Side-chain swaps in a nanobody against ribosomal protein uL23

The target is large ribosomal subunit protein uL23 from a Planctomycetota bacterium.

Target sequence: MDPYQIVKRPLHTEKSVADRDQRHTYHFEVAPDASKEDIKKAIEKIFEVRVADVRTMSRHGKPRRSRMKLVHTSGWKKALVTLAEGDNIDLGY

Starting nanobody, numbered sequentially along the chain: QVQLVESGGGLVQAGASLRLSCAASGSTSGLIVLVAGWYRQAPGKQRELVAAIGRRYDTTNYADSVKGRFTISRDRAKNMVYLQMNSLKPEDTAVYYCNFYILGSMEFYDSWGQGTQVTVSS

All structures and binding changes here are computed predictions, not experimental observations.

1. With V35T, the nanobody is predicted to bind much like the template, the best design so far, which for now is the starting sequence. In CDR1, valine packs against target Y4, whereas threonine hydrogen-bonds to it. Elsewhere, binder I32 meets target L91 and binder R55 forms a salt bridge with target D90, but packing against target I46 and E48 thins. These changes seem to cancel, and valine stays.

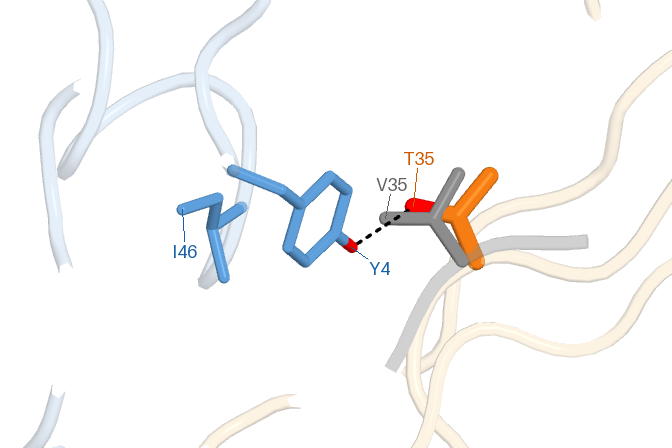
V35T near target Y4 and I46, with the old side chain gray, the new one orange and target residues blue. Dashes in these pictures mark polar contacts in a single prediction; the description keeps to bonds found in a majority of the models.

2. The Y101S variant's engagement with the target likely fades. This CDR3 tyrosine rests on target Y4 and I46 and hydrogen-bonds to the backbone of target V7. Serine yields no reliable model of the complex, perhaps because it is too small to cover that surface.

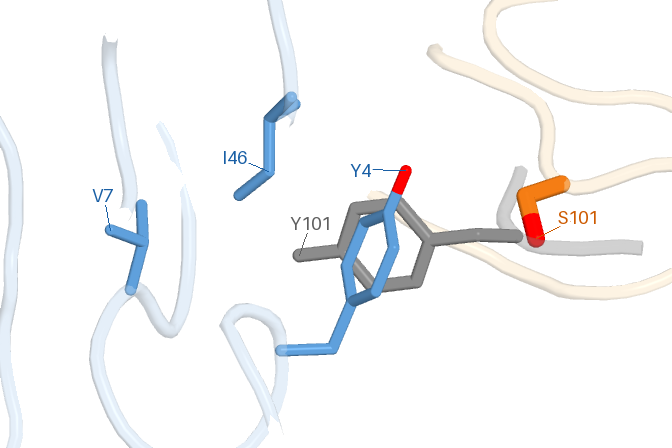
Y101S near target Y4, V7 and I46.

3. V35I merits a look because it leaves predicted binding about where it was. Isoleucine keeps the contact with target Y4 and also reaches I46. The site appears to have room for the extra carbon without rewarding it, so the swap is not kept.

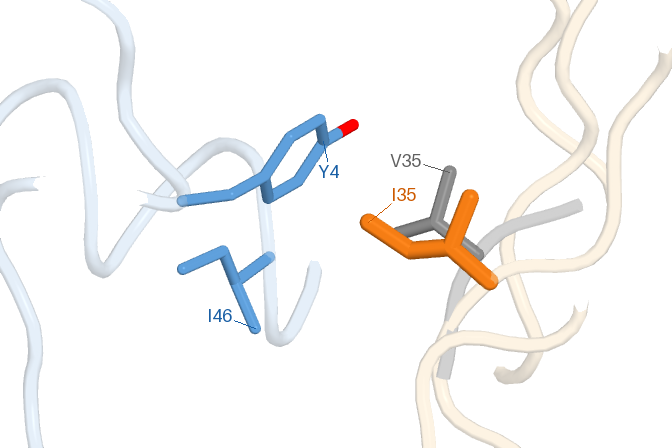
V35I near target Y4 and I46.

4. For the Y101P variant, we would expect weaker binding than the template's. No dependable binding arrangement emerges. Proline probably cannot reach target Y4 and I46 as tyrosine does, and it may also distort the start of CDR3.

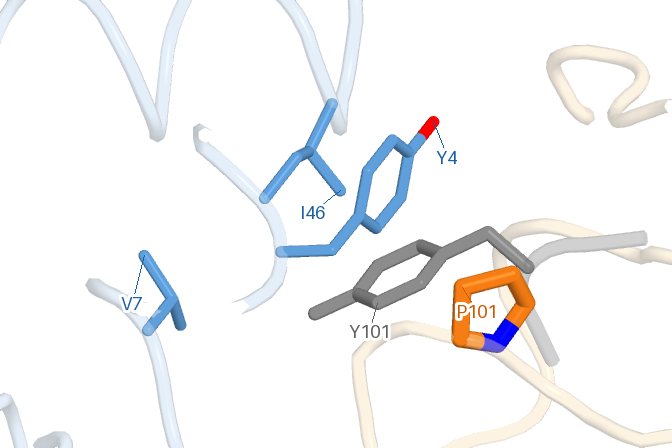
Y101P near target Y4, V7 and I46.

5. Given Y101D, predicted binding drops. The complex again cannot be modelled with confidence. Aspartate would replace the ring with a short, charged group beside the greasy target I46, where shedding its water is likely to be costly. The template keeps its tyrosine.

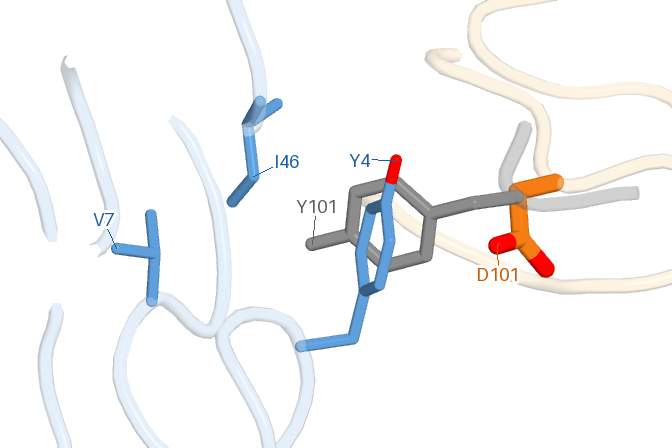
Y101D near target Y4, V7 and I46.

6. With Y101F, the nanobody is predicted to bind more tightly. Phenylalanine remains on target I46 but gives up the Y4 contact and, lacking a hydroxyl, the hydrogen bond to V7. Binder V35 now reaches target I46, and binder N61 meets target K45. Together with the serine, proline and aspartate results, this suggests that the hydrophobic ring is what counts here. This variant becomes the template.

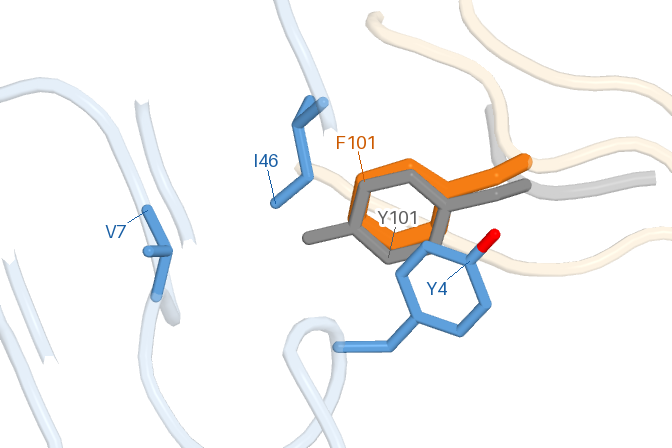
Y101F near target Y4, V7 and I46.

7. The F108M variant's hold on the target likely weakens. In CDR3, F108 nestles among target V7, K8, R9, P10, F28 and F47. Methionine retains these partners apart from F28, and binder N61 leaves target K45. A flexible chain probably fills this site less well than a flat ring, so F108 stays.

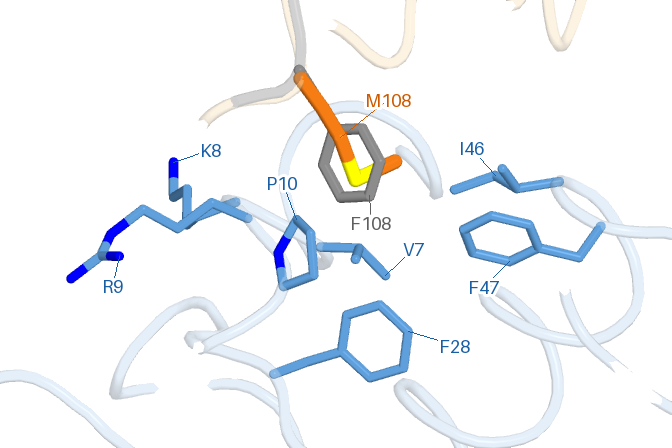
F108M among target V7, K8, R9, P10, F28 and F47.

8. R56W is worth examining because it makes little difference to predicted binding. This CDR2 arginine packs on target E48 and hydrogen-bonds to target N88. Tryptophan trades those contacts for packing on target F47, while preserving the backbone hydrogen bond to E48. A positive charge thus seems dispensable, although the template retains it.

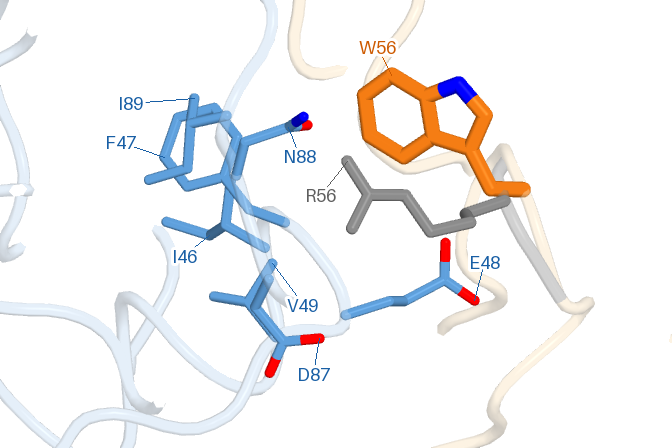
R56W near target F47, E48 and N88.

9. For the E107Y variant, we would expect binding on par with the template's. The CDR3 glutamate only grazes target R9 and P10, whereas tyrosine lies against R9. Binder F108 gains a backbone-to-backbone hydrogen bond with target K8, but binder M106 loses target H12 and Y93. The trade appears even and is not adopted.

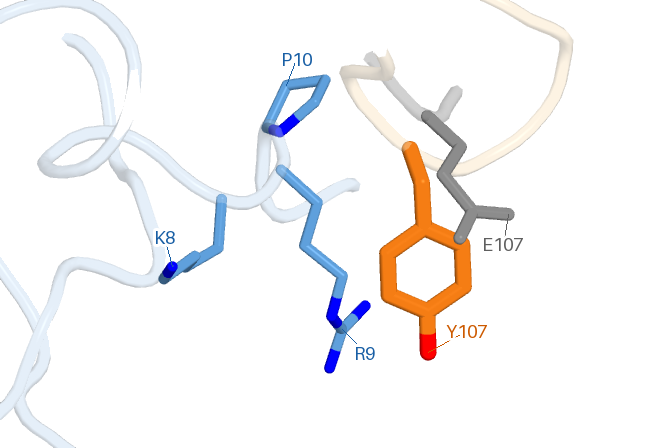
E107Y near target K8, R9 and P10.

10. Given F108V, predicted binding falls, and the nanobody finds no convincing placement. Valine is hydrophobic but probably too short to span the site from target P10 to F28 and F47. As with methionine, greasiness alone seems insufficient to replace the ring.

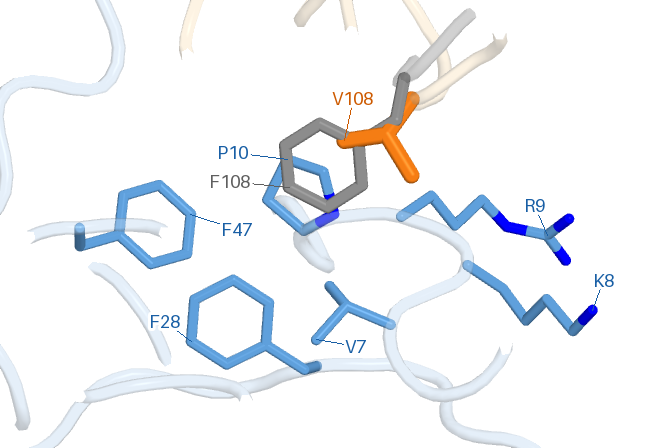
F108V among target V7, K8, R9, P10, F28 and F47.

11. With L34N, the nanobody is predicted to bind far more loosely. This CDR1 leucine covers target I46 and F47, and without it no trustworthy complex is obtained. Asparagine is similar in size, which points to polarity as the problem: these side chains offer its amide no good hydrogen-bonding partner. Leucine stays.

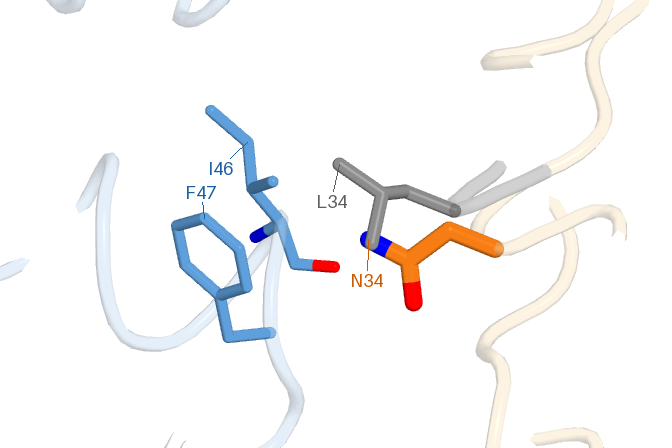
L34N, overlaid on the earlier design's pose, near target I46 and F47.

12. The M106E variant's engagement with the target likely holds steady. In CDR3, methionine lies against target H12 and Y93, while glutamate merely brushes target R9 and P10. The backbone bond between binder F108 and target K8 reappears. Either it compensates or the methionine contributes little, and the template is unchanged.

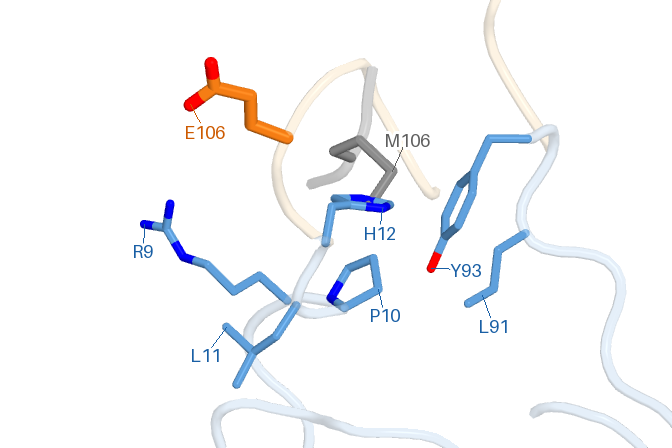
M106E near target R9, P10, H12 and Y93.

13. R56D deserves attention because it sharply impairs predicted binding. No credible complex replaces the one in which arginine contacts target E48 and N88. Since neutral tryptophan is tolerated, losing the positive charge is unlikely to be the whole cause. More plausibly, aspartate is repelled by target E48 and D87 and is too short to supply useful packing. Arginine stays.

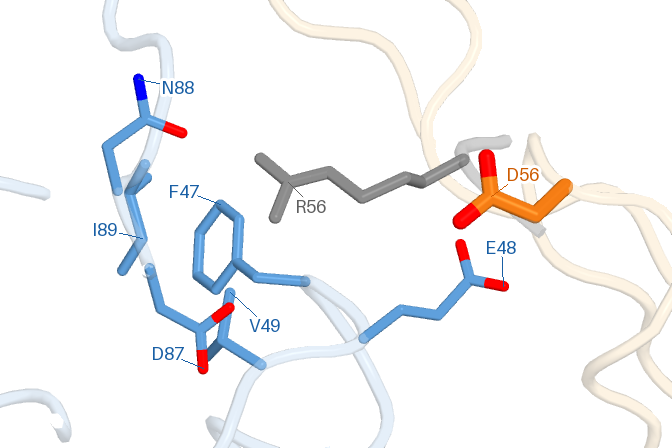
R56D, overlaid on the earlier design's pose, near target E48, D87 and N88.

14. For the D58I variant, we would expect much weaker binding than the template's. Its position on the target becomes uncertain. D58, in CDR2, hydrogen-bonds to target E48 through its backbone, which isoleucine could do in principle, so the contacts do not explain the loss. A bulky, branched residue may disfavor the loop shape that cradles E48. The swap is discarded.

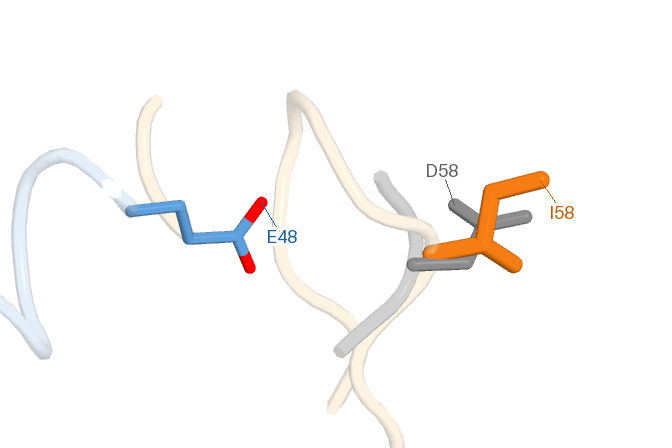
D58I near target E48.

15. Given D110Q, predicted binding rises sharply. The CDR3 aspartate has no lasting contact with the target, whereas the longer, neutral glutamine packs against target Y4. Removing a negative charge near target D2 may also help. Binder F108 gains its backbone bond to target K8, while binder N61 leaves target K45 and binder M106 leaves target H12 and Y93. That backbone bond also accompanies E107Y and M106E, so it probably does not explain the gain alone. This variant becomes the template.

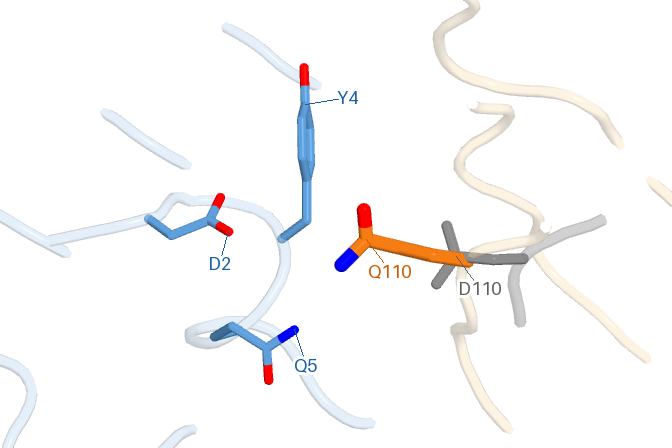
D110Q near target D2, Y4 and Q5.

16. With L103F, the nanobody is predicted to bind more tightly. In CDR3, leucine packs on target P10 and L91, and phenylalanine extends that coverage to Y93. Binder I32 and F108 now also touch target L91, and binder M106 returns to target Y93. The larger ring seems to knit these residues into a hydrophobic cluster, and the swap is carried forward.

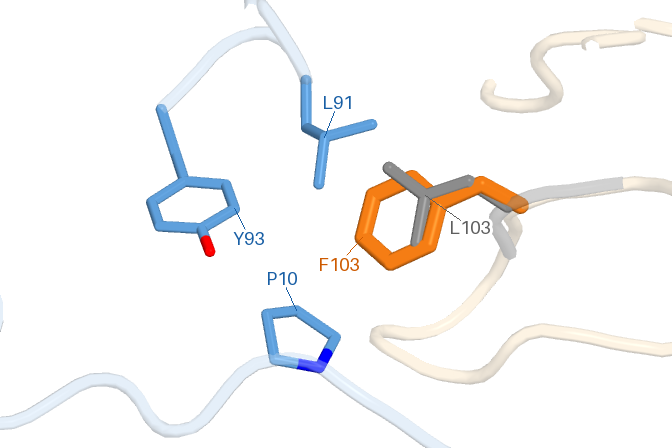
L103F near target P10, L91 and Y93.

17. The F103P variant's engagement with the target likely falls away steeply. Proline makes no persistent contact where phenylalanine covers target P10, L91 and Y93. Binder I32 also loses target L91, and binder M106 loses target Y93, suggesting that the ring supports its neighbors. Proline may reshape the loop as well. F103 stays.

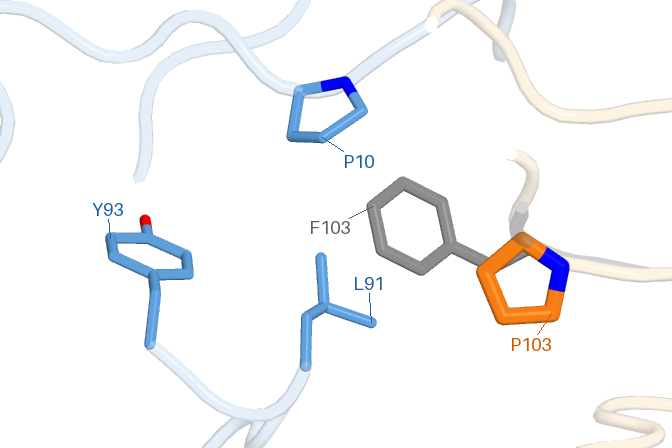
F103P near target P10, L91 and Y93.

The best design overall is variant 16, which carries Y101F, L103F and D110Q. It has a confidently modelled interface and is predicted to bind far better than the starting nanobody.

Final sequence: QVQLVESGGGLVQAGASLRLSCAASGSTSGLIVLVAGWYRQAPGKQRELVAAIGRRYDTTNYADSVKGRFTISRDRAKNMVYLQMNSLKPEDTAVYYCNFFIFGSMEFYQSWGQGTQVTVSS

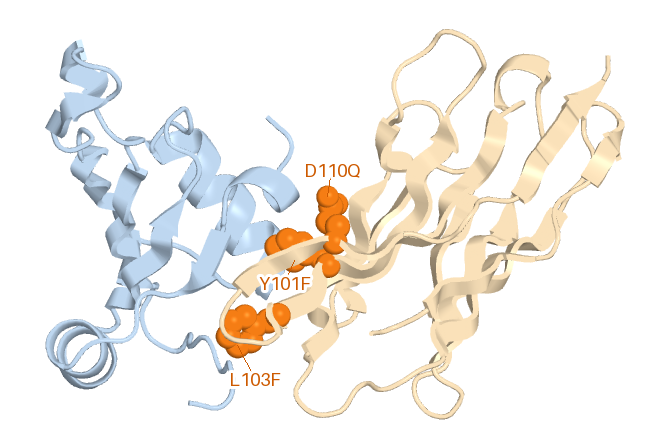
The final complex, with the target pale blue, the binder pale orange and the side chains that differ from the start as orange spheres.

Against this target, the predictions favor aromatic rings in CDR3 over nonpolar surface: binder F101 on target Y4 and I46, binder F103 on target P10, L91 and Y93, and binder F108 in the site bordered by target V7 to P10, F28 and F47. They also favor a hydrophobic residue at binder position 34, covering target I46 and F47, and glutamine over aspartate at binder position 110, beside target Y4. The main polar anchor is target E48, held by backbone hydrogen bonds from binder residues 55 to 59, with arginine or tryptophan acceptable at 56 and aspartate preferred to isoleucine at 58.

Binder positions 35, 106 and 107 accept the swaps tried with little predicted change. The predictions argue against small or polar replacements for the hydrophobic anchors, methionine at 108, proline at 101 or 103, and a negative charge at 56.